Designing a nanobody against a chagasin domain protein

The target is a proteinase inhibitor I42 chagasin domain-containing protein from Eubacteriales.

Target sequence: MINYVFVNDLIEIQLEEPPNNRKWELDLPRGFQTIKGSYNPNGYTLIRKWVIQPLVPGEFTIYCYYRQLCCGNPIVETRAYRIIVQ

Starting nanobody, numbered sequentially along the chain: QVQLVESGGGSVQPGESLRLSCQASGRSFSRYTMAWYRQAPGKQRELVARISTTGITFYGDSAWGRFTISRDNTRNTVYLQMTSLNVEDTAVYYCNGRDSLLVINRPRENYWGRGTQVTVSS

Backbone model:
Amino acid sequence: MINYVFVNDLIEIQLEEPPNNRKWELDLPRGFQTIKGSYNPNGYTLIRKWVIQPLVPGEFTIYCYYRQLCCGNPIVETRAYRIIVQ
Amino acid sequence: QVQLVESGGGSVQPGESLRLSCQASGRSFSRYTMAWYRQAPGKQRELVARISTTGITFYGDSAWGRFTISRDNTRNTVYLQMTSLNVEDTAVYYCNGRDSLLVINRPRENYWGRGTQVTVSS
């Protein structure tokens, strides 16, 4: 799926993160900034969230990596979001 | 939900000016990026002008130097001031509002007015 935004729009990413010794990591490309991040904001949803903001137009892929918190922190899952900033 | 109602269209002669207005109903107008698009018969819809939530503007090639987009968040209104109109500006002009927040994997709110006809004829 391709996601279309304008420069300075806000993008919210939500990822399920049960308490299983694994954590999502956001790999943000140049030309973006993080506005905020949070985990489990409603106490029971077990959701990792980021709000990010593109600062320049272009085509980007936002990667999120799900890492095990032990044993060298291997990536066990990847999410990719294709963003076109206009 | 948000409804957009355009006004100010009509028939004018080349060289004249028109001001289009778009009244938004509903809450959160200040969170939407607003735009004017136009579509002439037999042509694809094209961006005329866009204005961000903070007032940053962008103009399509056809509008550059002649048209001005502005917004009044207290009146929930966006305007398009058109000057030096020519026959090629004849089109239906549409107001567009798009939520400046995209939640990944959720539908993005995007609203269109019904359009207002602008006719420029000699």

Every structure and binding effect described here is a computed prediction, not a measurement.

Is a design with L102T and R108L, both in the binder's CDR3, going to bind the target worse? Result: yes, worse, by prediction. Originally, Leu102 rests against target Asn3 and Val5, its backbone hydrogen-bonded to Leu10 and Glu12, while Arg108 bonds to the target's Tyr4 backbone and forms a salt bridge with Asp9. The variant cannot be placed reliably, and either change could be responsible.

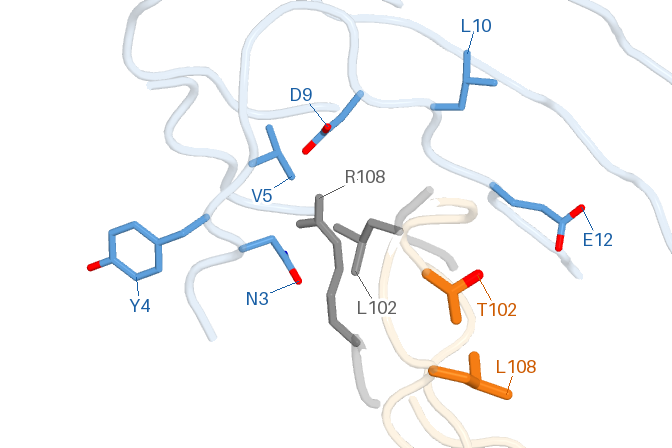
L102T and R108L near target Asn3, Tyr4, Val5 and Asp9, with old side chains gray, new ones orange and target residues blue. Dashes in these pictures mark polar contacts in a single prediction; only those that persist from model to model count as bonds in the text.

Does pairing I56V in CDR2 with I104V in CDR3 lose or gain affinity? Result: it loses predicted affinity. Binder position 56 gives up a faint touch on target Asn8. Val104 keeps Ile104's backbone bond to target Glu12 and its contacts with Ile13 and Tyr81, but misses Ile11. Binder Val103 and Arg106 pick up target Gln14, yet the shorter side chain at 104 may fill its hydrophobic patch less well.

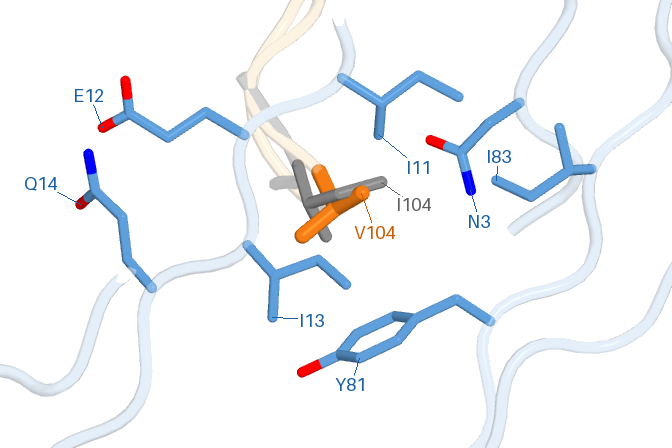
I104V beside target Ile11, Glu12, Ile13 and Tyr81.

What does L102F do to recognition of the target? Result: modelled recognition suffers. Phenylalanine keeps leucine's contacts and adds target Ile11, and binder Val103 reaches target Gln14. These contacts do not explain the decline.

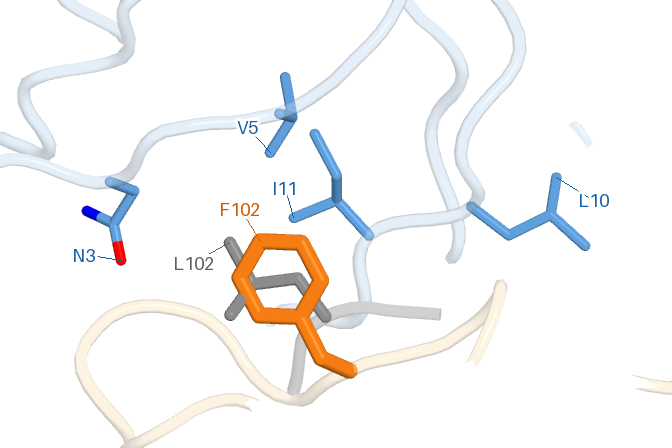
L102F beside target Asn3, Val5, Leu10 and Ile11.

Would S100R with L102P, both in CDR3, strengthen the grip? Result: no, the predicted grip is far weaker, and no dependable pose emerges. Binder Ser100 and Leu102 both made backbone hydrogen bonds with the target's Leu10. Proline has no amide hydrogen and could disrupt that pairing, though the bulky arginine may contribute.

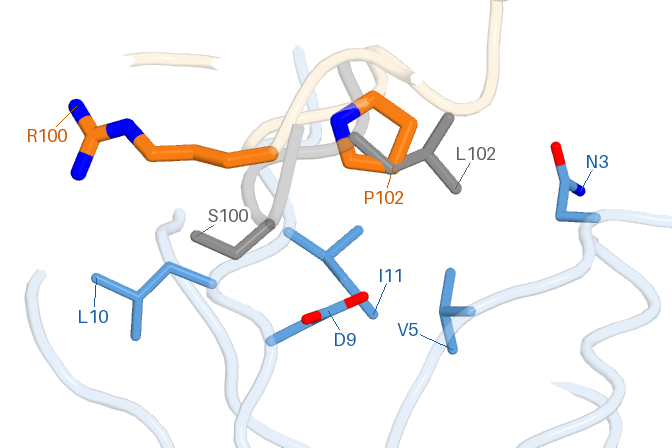
S100R and L102P near target Val5, Asp9 and Leu10.

Do I56L and L102K leave the target bound more firmly? Result: no, far less firmly in the prediction, with the binder's placement uncertain. Binder Ile56 only grazed target Asn8, whereas Leu102 lay against Val5. Putting a charge beside that nonpolar side chain is the likelier problem.

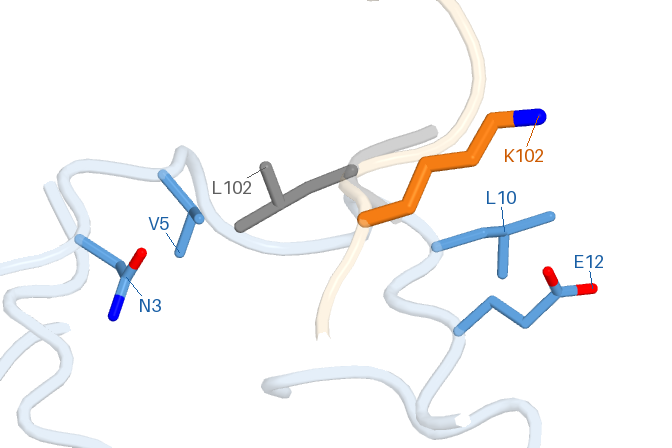
L102K near target Asn3, Val5, Leu10 and Glu12.

Is a design with R50A in CDR2 and R108G in CDR3 going to bind worse? Result: yes, it is expected to bind far worse. The binder loses the side chain that leaned on target Phe6, Arg50, and the one that held Tyr4 and Asp9, Arg108. No trustworthy pose remains to separate their effects.

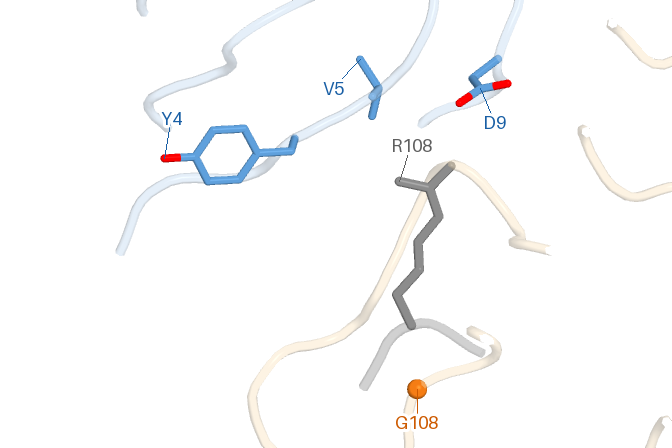
R108G near target Tyr4, Val5 and Asp9, with the variant laid onto the earlier pose.

Does L102Y with R108W lose or gain affinity? Result: it loses computed affinity, and the pose is unresolved. Tyrosine brings a larger, more polar group to the binder's contact with target Asn3 and Val5, while tryptophan cannot form the salt bridge with Asp9. Either might matter.

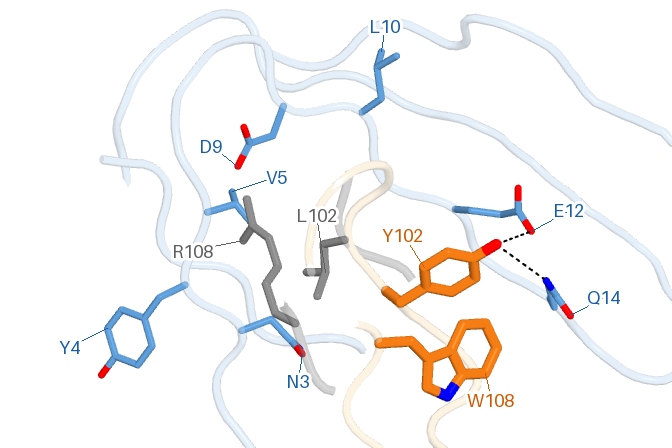
L102Y and R108W near target Asn3, Tyr4, Val5 and Asp9.

How does R50G alone affect recognition? Result: predicted recognition suffers greatly, and the binder finds no convincing placement. Removing this side chain is damaging by itself. Arginine's long stem and flat charged tip suit an aromatic ring such as target Phe6, and glycine offers neither.

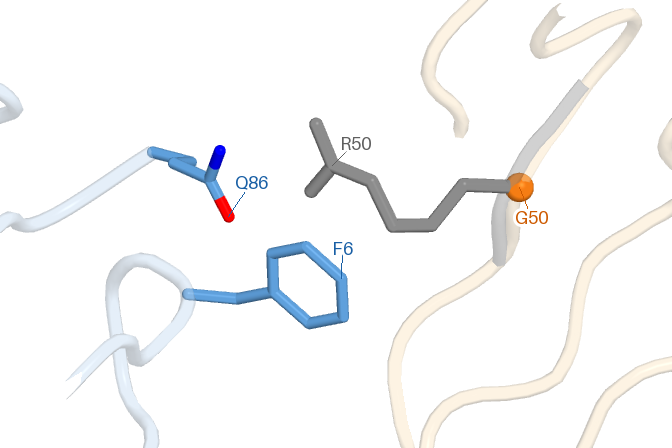
R50G near target Phe6 and Gln86, with the variant laid onto the earlier pose.

Would L102I strengthen the grip? Result: no, it weakens the modelled grip and leaves the pose in doubt. Isoleucine matches leucine in size and greasiness but branches closer to the backbone, so the fit against target Asn3 and Val5 seems to depend on shape.

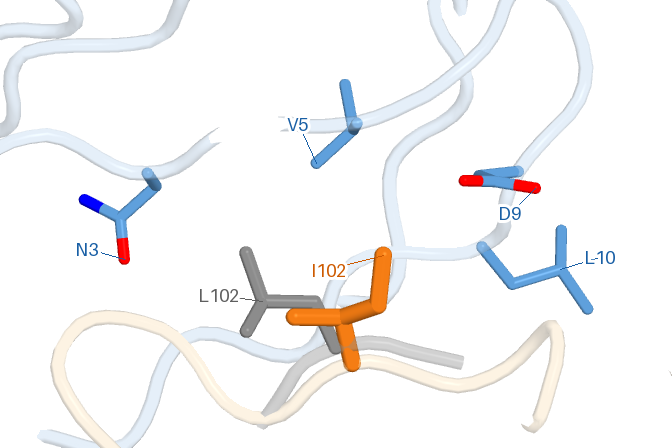
L102I near target Asn3, Val5 and Leu10.

Does L102S leave the target bound more firmly? Result: no, less firmly, as computed. Serine keeps the backbone bonds to target Leu10 and Glu12 but loses Asn3 and Val5. Elsewhere, binder Ile104 and Asn105 gain contacts, while Thr33 leaves target Phe6 and Val103 leaves Glu12. Backbone pairing apparently cannot replace leucine's fit. The starting sequence is still the working design.

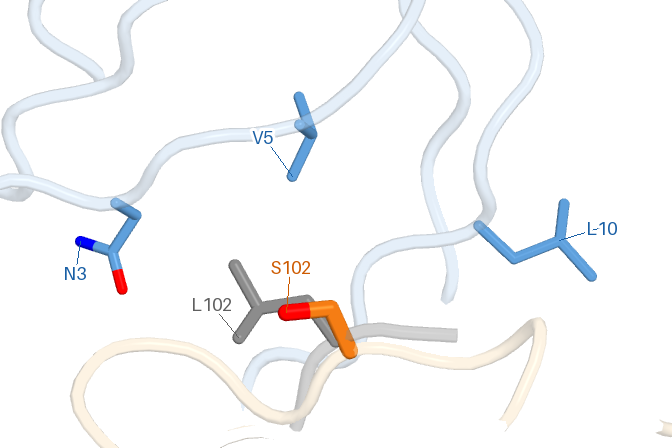
L102S near target Asn3, Val5 and Leu10.

Is the L101Y design, changed in CDR3, going to bind worse? Result: no, it is predicted to bind better, and becomes the working design. Binder Leu101 touched only target Leu10. Tyrosine keeps that contact, lies against Glu12 and hydrogen-bonds to it, while binder Ile104 gains contact with target Asn3, Glu12 and Ile83. A ring with a hydroxyl plausibly suits a spot where greasy and acidic residues sit side by side.

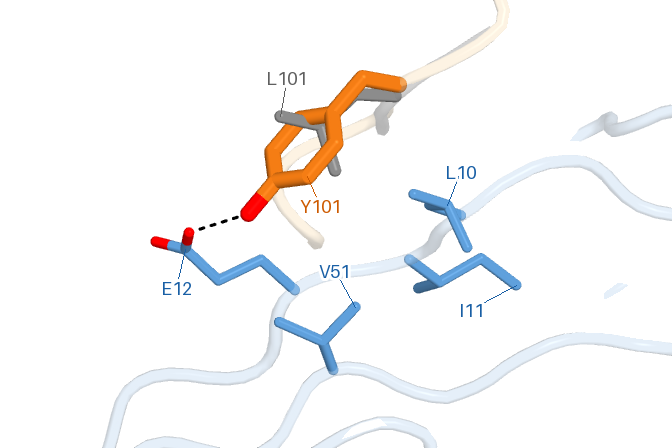
L101Y beside target Leu10, Ile11, Glu12 and Val51.

Does I56L with N110D in CDR3 lose or gain affinity against this working design? Result: it gains predicted affinity, and both changes are kept. Where Ile56 brushed target Asn8, Leu56 rests on Phe6, a natural hydrophobic partner. Binder Arg50 now meets target Tyr4 and hydrogen-bonds to it and to Gln86, though Arg98 leaves Phe6, Ser100 loses its bond to Leu10 and Ile104 leaves Asn3. Position 110 has no lasting target contact before or after, but an indirect contribution remains possible. I56L also appeared in the unsuccessful pairing with L102K, which adds to the suspicion of that lysine.

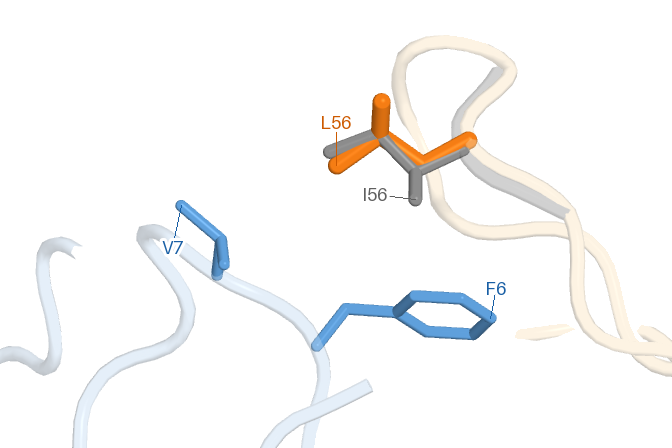
I56L near target Phe6 and Val7, with the old binder laid onto the new pose.

What do F58A in CDR2 and Y101L do to recognition? Result: computed recognition suffers badly. In the working design, Phe58 lies against target Phe6 and Gln86, and alanine holds neither. Leu101 retains target Leu10 but gives up Glu12. Binder Arg50 also loses Tyr4 and Gln86, and gains at Ser100 and Ile104 do not compensate. Both rings probably matter.

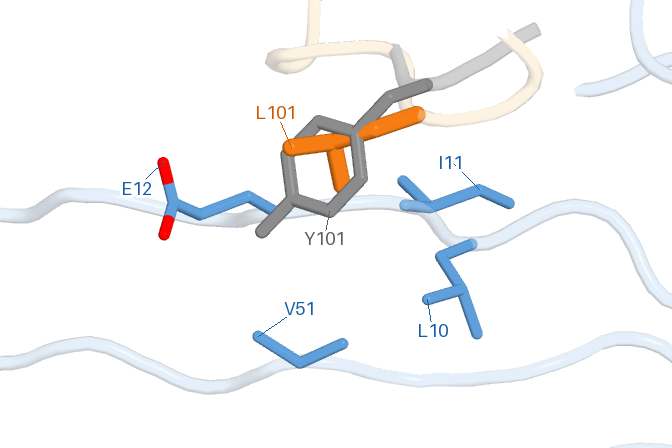
Y101L beside target Leu10, Ile11, Glu12 and Val51.

Would F58Y strengthen the grip? Result: no, the grip is expected to weaken. With just a hydroxyl added, binder position 58 no longer holds target Phe6 or Gln86. Arg50 again loses Tyr4 and Gln86, while Ser100 and Ile104 again gain contacts. This suggests that phenylalanine fits closely here and helps position Arg50.

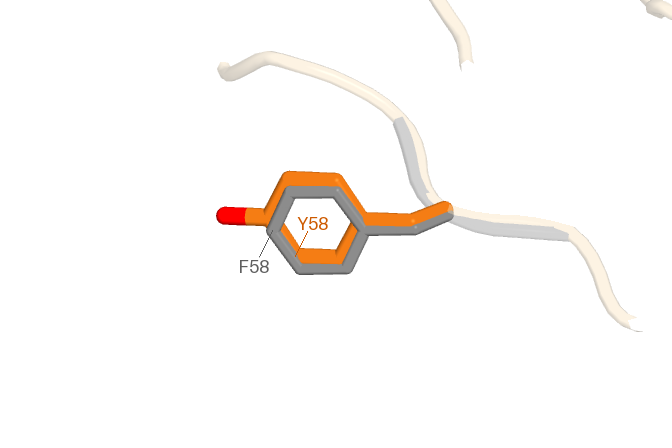
F58Y with the old binder laid onto the new pose and no target residue close enough to draw.

Do V103K and R108L, both in CDR3, leave the target bound more firmly? Result: yes, more firmly in the model, and both enter the working design. Lys103 lies against target Glu12 as valine did. Their opposite charges may help, although no salt bridge is seen. Leu108 gives up arginine's bond to the target's Tyr4 backbone and makes no stable contact, but binder Arg98 now bonds to that backbone. Ile104 gains target Ile13 and Ile83, while the Arg50 bond to Tyr4 and the Arg106 bond to Gln14 disappear. Neither change can be credited alone, but Arg108 is dispensable in this setting.

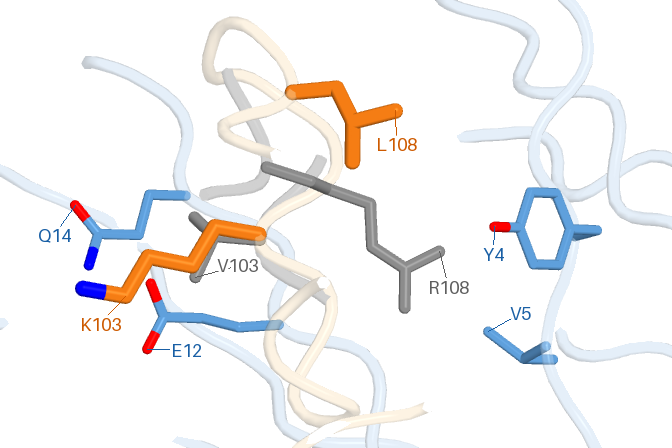
V103K and R108L near target Tyr4, Val5, Glu12 and Gln14.

Is a design with S52W and F58E, both in CDR2, going to bind worse? Result: yes, far worse by prediction, and the pose shifts. Binder Ser52 sat against target Phe6, which tryptophan only skims, and Glu58 holds neither Phe6 nor Gln86. Binder Thr33 loses Phe6 and Arg50 loses Tyr4 and Gln86, despite gains at Arg98 and Ser100, including a salt bridge from Arg98 to target Asp9. Added bulk and charge may both spoil the fit around Phe6.

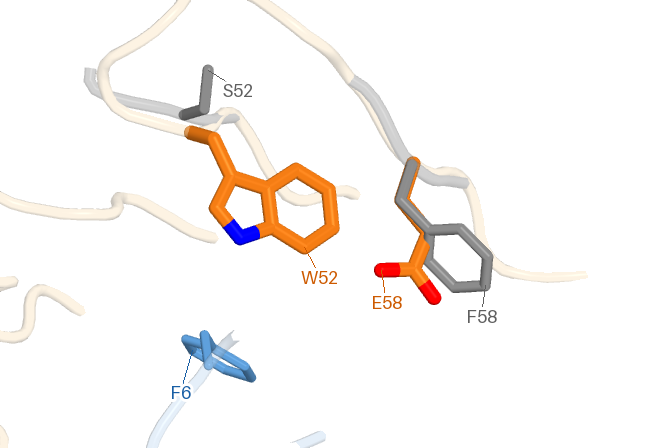
S52W and F58E near target Phe6, with the old binder laid onto the new pose.

Does R50Q lose or gain affinity? Result: it loses a great deal of predicted affinity. Glutamine still touches target Phe6 but lacks arginine's contact with Tyr4 and hydrogen bond to Gln86. In CDR3, Ile104 loses target Ile13 and Ile83, and Asn105 loses its bond to the Gln14 backbone. Touching Phe6 seems insufficient without arginine's reach or charge.

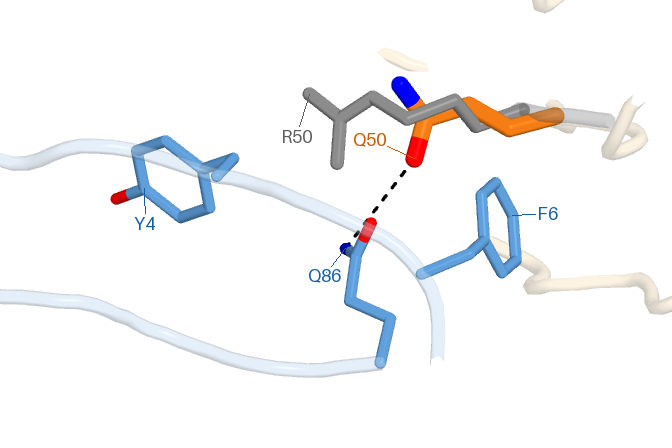
R50Q beside target Tyr4, Phe6 and Gln86.

How do T57M in CDR2 and R98K in CDR3 affect recognition? Result: modelled recognition looks essentially the same, and the working design stays as it is. Binder position 57 hardly meets target Phe6 with either side chain. Lys98 reproduces arginine's contact with target Tyr4 and the bond to its backbone, so either long, basic residue appears to serve.

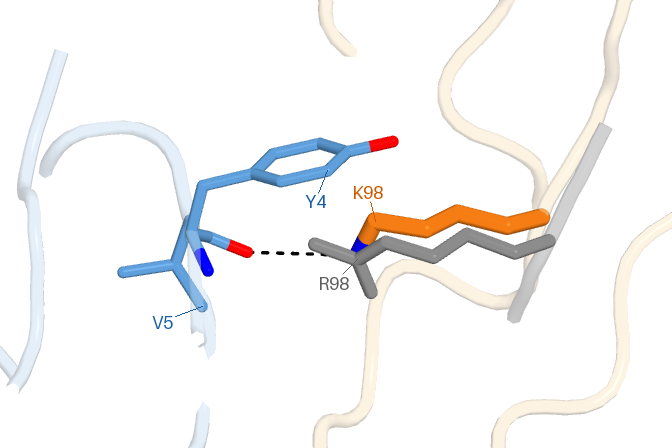
R98K beside target Tyr4 and Val5.

The best design overall carries I56L, L101Y, V103K, R108L and N110D. It is predicted to bind far better than the start, with a confidently modelled interface.

Final sequence: QVQLVESGGGSVQPGESLRLSCQASGRSFSRYTMAWYRQAPGKQRELVARISTTGLTFYGDSAWGRFTISRDNTRNTVYLQMTSLNVEDTAVYYCNGRDSYLKINRPLEDYWGRGTQVTVSS

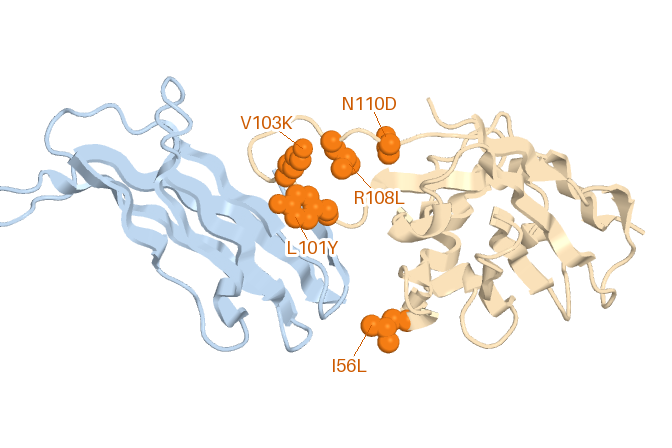
The whole final complex, with the target pale blue, the binder pale orange and side chains that differ from the start as orange spheres.

So what does this target want from a binder? The predictions favor surrounding its Phe6 with binder Thr33, Arg50, Ser52, Leu56 and Phe58. Position 50 does best as arginine, which also reaches target Tyr4 and Gln86, and position 58 as phenylalanine. A long, basic side chain at 98 holds the target's Tyr4.

Along CDR3, they favor backbone hydrogen bonds to the target's Leu10, Glu12 and Gln14, made by binder positions 102, 104 and 105. The preferred side chains are tyrosine at 101 for target Leu10 and Glu12, leucine at 102 for Asn3, Val5 and Ile11, and isoleucine at 104 for the patch of Ile11, Ile13, Tyr81 and Ile83. Lys103 beside target Glu12, Leu108 and Asp110 belong to favored pairs of changes, with their separate value unknown.

The predictions argue against shortening Arg50, replacing Leu102 even with a close relative, or adding a hydroxyl to Phe58. Less certainly, since they were tried only in pairs, they disfavor shortening Ile104, bulk at 52, and a small or acidic residue at 58.